Side-chain substitutions in a nanobody designed against a PqqD family protein

The target is a PqqD family protein of the HPr-rel-A system from Actinomycetes.

Target sequence: MTLRPRAQVTMTRADDGMVVLDERTGRYWQLNHSAAYMLERLVDGDTVDQVAEHVAASAGVDTADVRSDVDAFIGRLRHAGLIAE

Starting nanobody, numbered sequentially along the chain: QVQLVESGGGSVQAGGSLRLSCAASGNNYIFFSMGWFRQGPGKEREGVASISWSGSRTYYTDSVKGRFTISQDNAKNTIYLQMNSLKPEDTAMYFCAGGPKPGLGGLDPSNYDYWGRGTQVTVSS

Structure prediction before any mutation:
């Protein structure tokens, strides 16, 4: 599934990761480097499994644990109204 | 910049209880895990307890299992540490930490990006 930010959402690089701004509400979220990487890969069309496998291999950790964190991250963005359904 | 603010520290006699709170203030920050760490006099900082944002992974150091409970209120971006049956060896500065990489979590302080200034817990015998 390709992750699509809503049209009012702006993603801007910052010194310690990324800022995601909802221009309609003025609310914003600060993502660390790992969250920013995951968001960019998902927006570019990588699957949750591909992101999880890459991050897990890079960090030397359990892919299932990373998959759980990626799923929770997407759910958090959806609940915040930042991504299209 | 996120600030982690600990509260609930204090002095208590052995066998007593304290509840620590840590709230993230400022902008909405995305942490994959949050946790409690402590540093006693002349000792290195050690992990005490941590919890993933989803709640699916929790960790406790052996010396606190059965006595301490970590919990979270994600709507308030807050974690708690319920400390029961306190012992003099639990005396330490307690720090809140957040932002470990996906899949990492756990009790290794090098995996955490953000730190509070700490709250003192003193347990007298």

No experiment stands behind the structures or binding outcomes described here; all are computed predictions.

If the binder undergoes Tyr29Leu/Gly103Arg, its complex with the target is predicted to form far less readily than that of the parent sequence (the best design so far, here the starting one). In the parent, CDR1 residue Tyr29 rests against target Gln30 and hydrogen-bonds through its backbone to target Arg76, while the backbone of CDR3 residue Gly103 bonds to target Asp69. The mutant cannot be placed reliably, and the two substitutions cannot be judged separately.

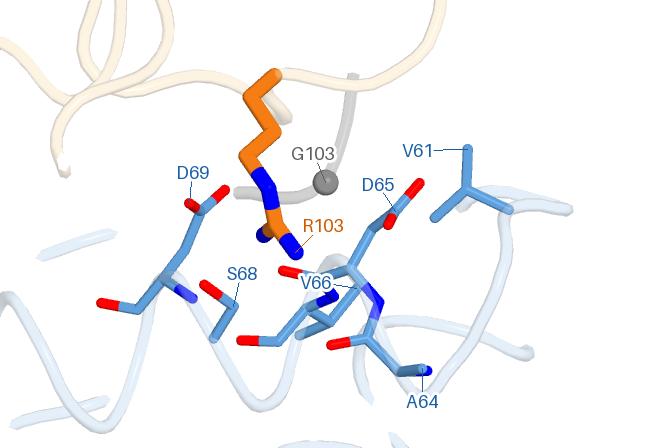
Gly103Arg overlaid on the parent pose near target Val61, Asp65 and Asp69, with the old side chain in gray, the new one in orange and target residues in blue. Each close-up shows one of several predicted models, with close polar atoms joined by dashes; the text goes by what most predictions agree on, which may be fewer bonds.

Checked in silico, Asn28Leu/Arg57Tyr looks like a downgrade. Binder Asn28, in CDR1, hydrogen-bonds to the backbone of target strand residues Tyr28 and Gln30 and lies against Trp29. In CDR2, Arg57 bonds to the backbone of target Asp65 and forms a salt bridge with Asp69. The mutant's pose is uncertain, but leucine has no polar group and tyrosine no positive charge, so either could be costly.

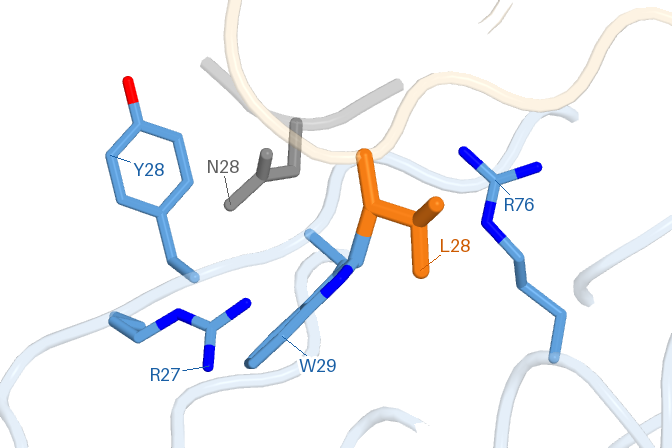
Asn28Leu beside target Arg27, Tyr28, Trp29 and Arg76.

With Tyr29Ser/Phe31Gln, the binder's modelled hold on the target is much looser. Both original CDR1 residues make backbone hydrogen bonds to target Arg76, and Tyr29 also leans on target Gln30. No dependable pose emerges for the mutant. Backbone bonds could in principle survive substitution, so the aromatic rings may help to shape the loop.

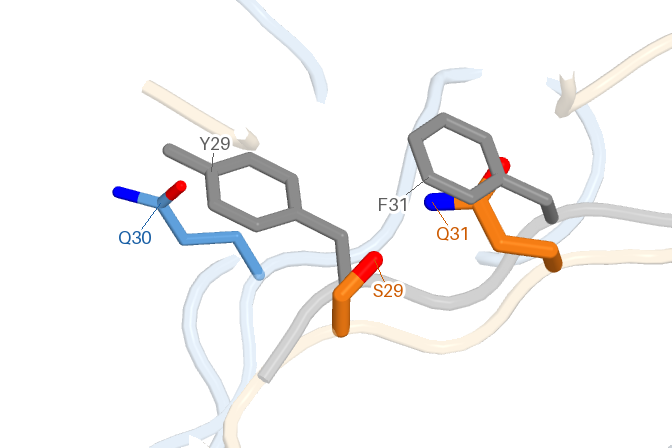
Tyr29Ser/Phe31Gln with target Gln30.

In silico, the affinity of the Gly103His/Leu104Ile mutant declines sharply relative to the parent sequence. These CDR3 neighbours originally supply the backbone bond to target Asp69 and a hydrophobic contact with target Val61. Their new contacts are unresolved, though a ring in place of glycine and a β-branched residue beside it could both strain the loop.

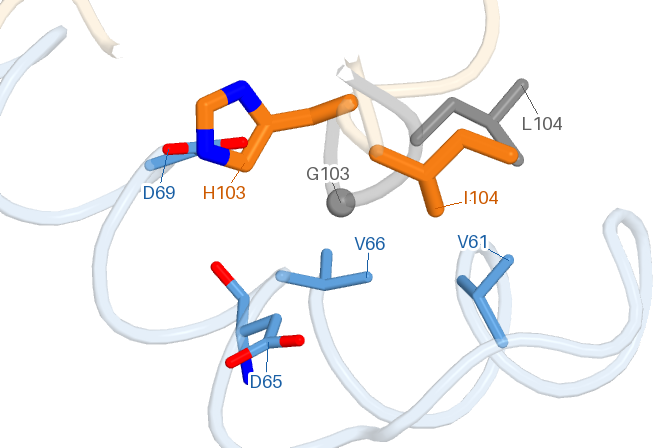
Gly103His/Leu104Ile overlaid on the parent pose near target Val61, Asp65, Val66 and Asp69.

The predicted affinity of the Ser56Asp/Gly99Pro mutant stays roughly level with that of the parent sequence. In CDR2, Ser56 only grazes target Ser68, whereas Asp56 hydrogen-bonds to it. In CDR3, Pro99 gives up the backbone bond from Gly99 to target Asn32. Elsewhere, binder Ile30 gains contact with target Trp29 and Arg57 a salt bridge with target Asp65, while Pro102 loses target Val55. Gains and losses may cancel, and neither substitution is kept.

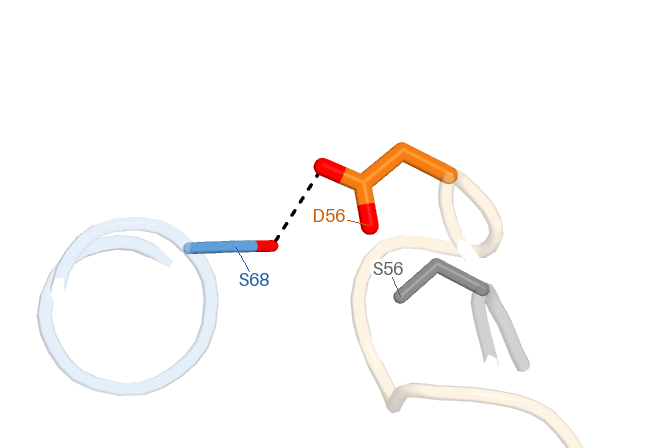
Ser56Asp beside target Ser68.

The computed verdict on Asn27Phe/Ile30Glu is that it is strongly affinity-reducing. In the parent's CDR1, Asn27 merely brushes target Tyr28, but Ile30 pairs its backbone with target Gln30 and nestles against Leu31, Phe73 and Arg76. The mutant has no trustworthy pose. Placing a carboxylate in this largely hydrophobic site is a plausible cause, although Phe27 may contribute.

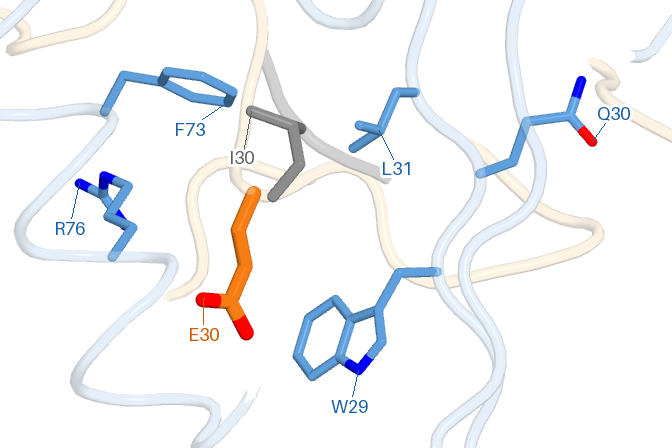
Ile30Glu among target Trp29, Gln30, Leu31, Phe73 and Arg76.

If the binder undergoes Gly103Tyr alone, the complex is expected to form far less readily. The backbone bond from Gly103 to target Asp69 can no longer be traced, since the mutant lacks a reliable pose. This position apparently either has little room or needs a backbone conformation that favors glycine.

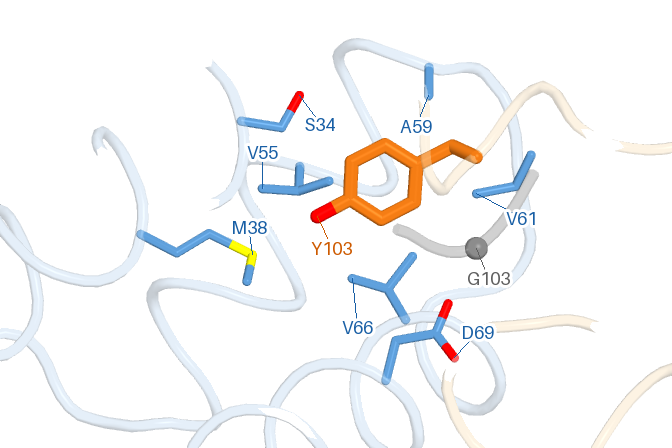
Gly103Tyr near target Ser34, Met38, Val55, Val61 and Asp69.

Examined computationally, Gly103Asp looks like a large downgrade, again without a settled pose. Aspartate would put negative charge close to the glycine's partner, target Asp69. Repulsion cannot be the whole explanation, however, because mutants carrying arginine, histidine and tyrosine here also fare very poorly. Loss of glycine's compactness or flexibility fits all four.

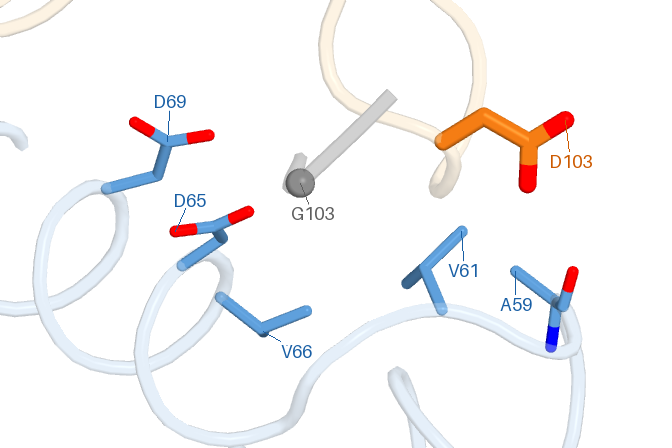
Gly103Asp overlaid on the parent pose near target Val61, Asp65, Val66 and Asp69.

With Pro100Asp, the binder's predicted hold on the target is tighter. Pro100, in CDR3, has no lasting contact with the target. Asp100 sits against target loop residue Asn32 and hydrogen-bonds to it through both backbone and side chain. Replacing proline frees a backbone NH and adds a carboxylate suited to an amide partner, which probably outweighs the lost contact between binder Ile30 and target Leu31. This mutant becomes the parent sequence.

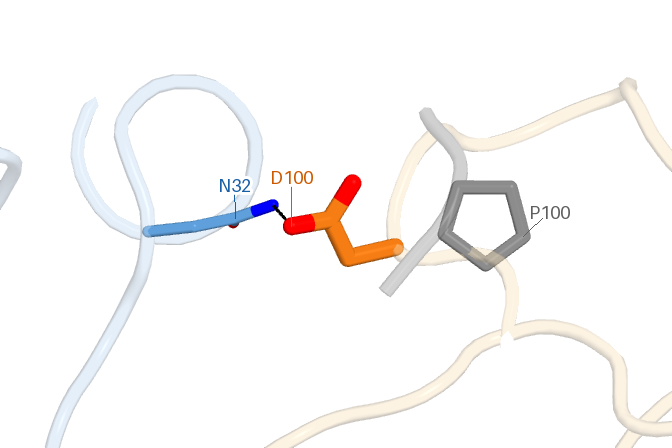
Pro100Asp beside target Asn32.

In silico, the affinity of the Ser33Gly/Trp53Arg mutant falls relative to the new parent sequence. Binder position 33 makes no stable contact before or after. In CDR2, Trp53 lies against target helix residues Ala72 and Arg76, whereas Arg53 only skims these and Asp69. Binder Ser56, Arg57 and Asp100 also lose hydrogen bonds to target Ser68, Asp65 and Asn32, respectively, although Ile30 regains target Leu31 and Arg57 forms a salt bridge with Asp65. A positive charge may be unwelcome near target Arg76, but Gly33 could also loosen the binder's loops.

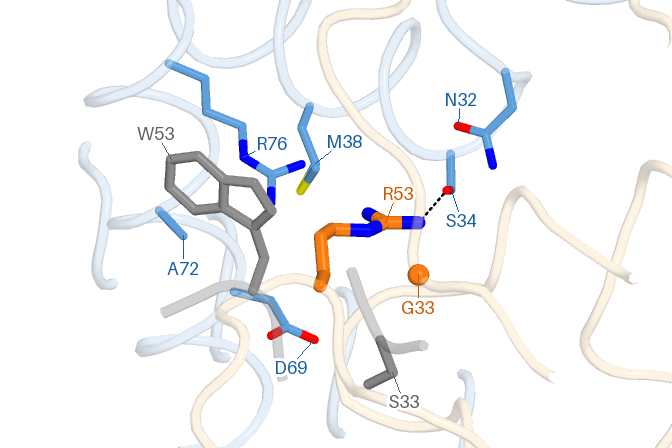
Ser33Gly/Trp53Arg with target Asn32, Asp69, Ala72 and Arg76.

The predicted affinity of the Pro102Phe mutant sinks far below that of the parent sequence. Pro102, in CDR3, fits against target Ser34, Met38 and Val55, while the mutant cannot be positioned with confidence. Since phenylalanine is also hydrophobic, the site probably requires the compact shape of proline or its restraint on the backbone.

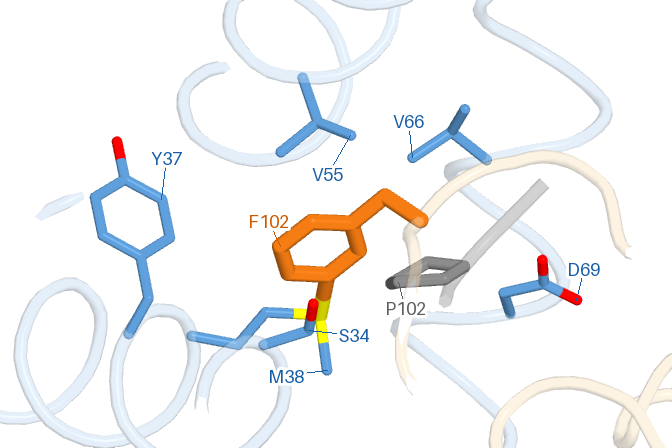
Pro102Phe among target Ser34, Tyr37, Met38, Val55 and Asp69.

Computation marks Trp53Leu/Gly99Ser as affinity-enhancing. Binder Leu53 keeps the tryptophan's contact with target Ala72 but no longer rests on Arg76. Gly99 has no persistent contact in this parent, and Ser99 has none either. A smaller nonpolar side chain may suit the helix surface, or serine may steady CDR3, but the contacts do not explain the gain. Both substitutions are carried forward.

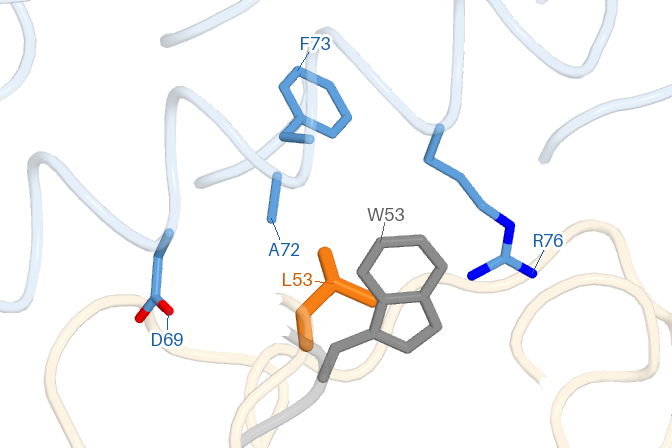
Trp53Leu near target Asp69, Ala72, Phe73 and Arg76.

If the binder undergoes Asp100Asn/Pro102Ser, its complex is predicted to form less readily. Asn100 still touches target Asn32 but loses both hydrogen bonds to it. Ser102 abandons the proline's contacts with target Ser34, Met38 and Val55, and instead touches and hydrogen-bonds to Asp69. The new bond apparently does not repay these losses, and the parent sequence is retained.

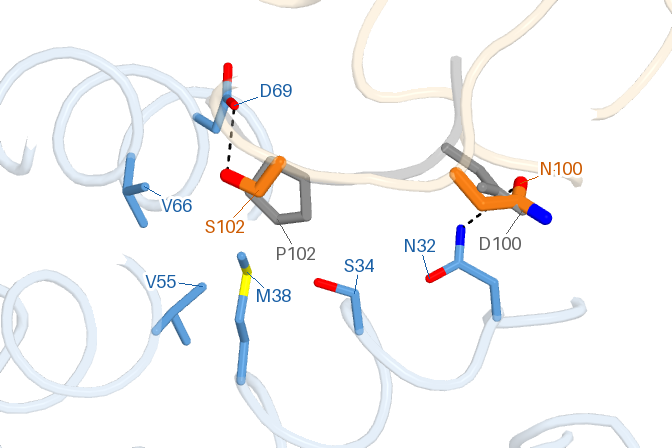
Asp100Asn/Pro102Ser with target Asn32, Ser34, Met38, Val55 and Asp69.

Checked in silico, Leu104Met looks essentially neutral. Binder Leu104 lies against target Val61, which Met104 touches only lightly. This contact seems to tolerate a more flexible hydrophobic side chain without benefiting from it, and the parent sequence is unchanged.

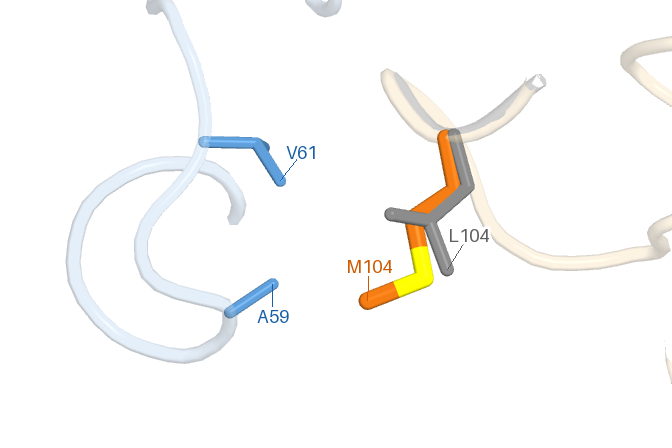
Leu104Met beside target Ala59 and Val61.

With Lys101Arg/Leu104Met, the modelled hold on the target is tighter. Binder Met104 now rests on target Val61 as leucine did, while neither lysine nor arginine at CDR3 position 101 engages the target consistently. Because Leu104Met alone is neutral on the same parent, the gain appears to require Arg101, alone or together with methionine, though no direct contact accounts for it. Both substitutions enter the parent sequence.

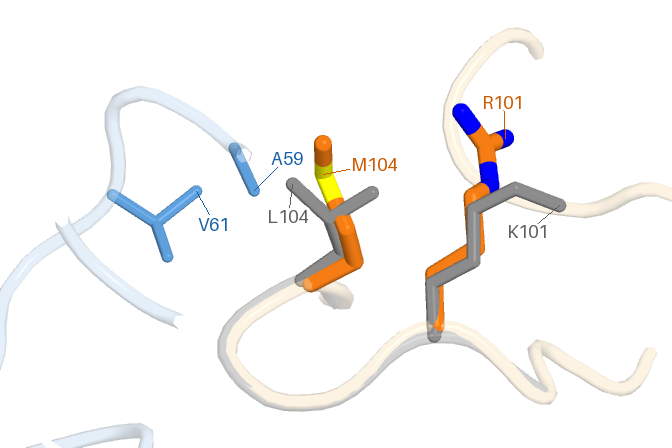
Lys101Arg/Leu104Met with target Ala59 and Val61.

In silico, the affinity of the Asp100Asn mutant declines relative to that parent sequence. Asn100 stays against target Asn32 but again loses both hydrogen bonds. Binder Phe32 gains contact with target Ala35, and binder Asn27 loses contact with target Tyr28. As the two side chains are nearly identical in size, this isolated change points to the carboxylate, the stronger hydrogen-bond acceptor, as the useful feature. Asp100 is retained.

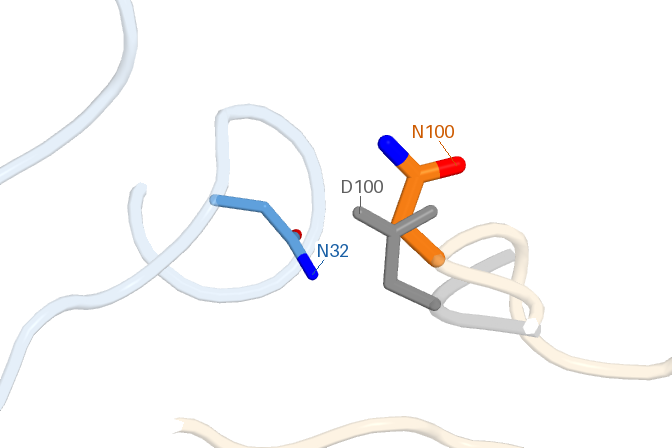
Asp100Asn beside target Asn32.

The best design overall therefore carries Trp53Leu/Gly99Ser/Pro100Asp/Lys101Arg/Leu104Met. Its predicted binding is far better than that of the starting nanobody, although its interface is modelled with only moderate confidence.

Final sequence: QVQLVESGGGSVQAGGSLRLSCAASGNNYIFFSMGWFRQGPGKEREGVASISLSGSRTYYTDSVKGRFTISQDNAKNTIYLQMNSLKPEDTAMYFCAGSDRPGMGGLDPSNYDYWGRGTQVTVSS

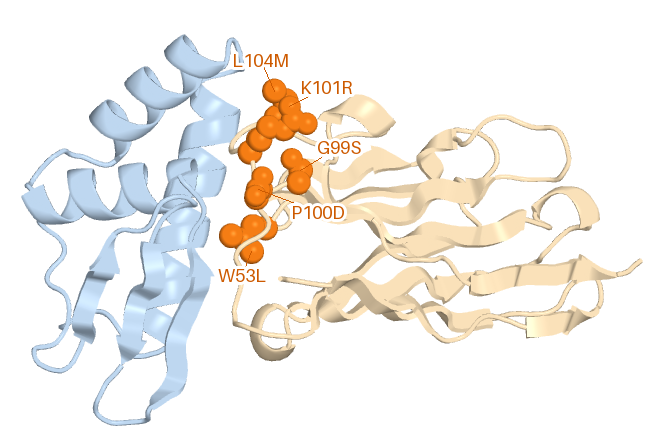
The whole final complex, with the target in pale blue, the binder in pale orange and the side chains that differ from the start as orange spheres.

Against this target, the predictions favor a CDR1 that lies along the strand from target Tyr28 to Gln30, with polar Asn28 providing hydrogen bonds and aromatic Tyr29 resting on Gln30. Hydrophobic Ile30 and Phe32 of the binder cover target Trp29, Met38 and Phe73. In CDR2, they favor a nonpolar residue such as Leu53 on target Ala72, small polar residues at 54 and 56 near target Ser68, and positively charged Arg57 against target Asp65 and Asp69. These preferences are tentative, since they rest on paired substitutions or on modelled contacts alone.

The evidence is clearest in CDR3, where the predictions favor a carboxylate at 100 for target Asn32, proline at 102 against target Ser34, Met38 and Val55, and glycine at 103 beside target Asp69. Leucine or methionine at 104 serves for target Val61, and the best design pairs the methionine with Arg101. The changes to avoid are bulky or charged side chains at 103, a large aromatic residue at 102 and a neutral amide at 100. Less certainly, the predictions also disfavor charge at binder positions 30 and 53 and the removal of aromatic rings from CDR1.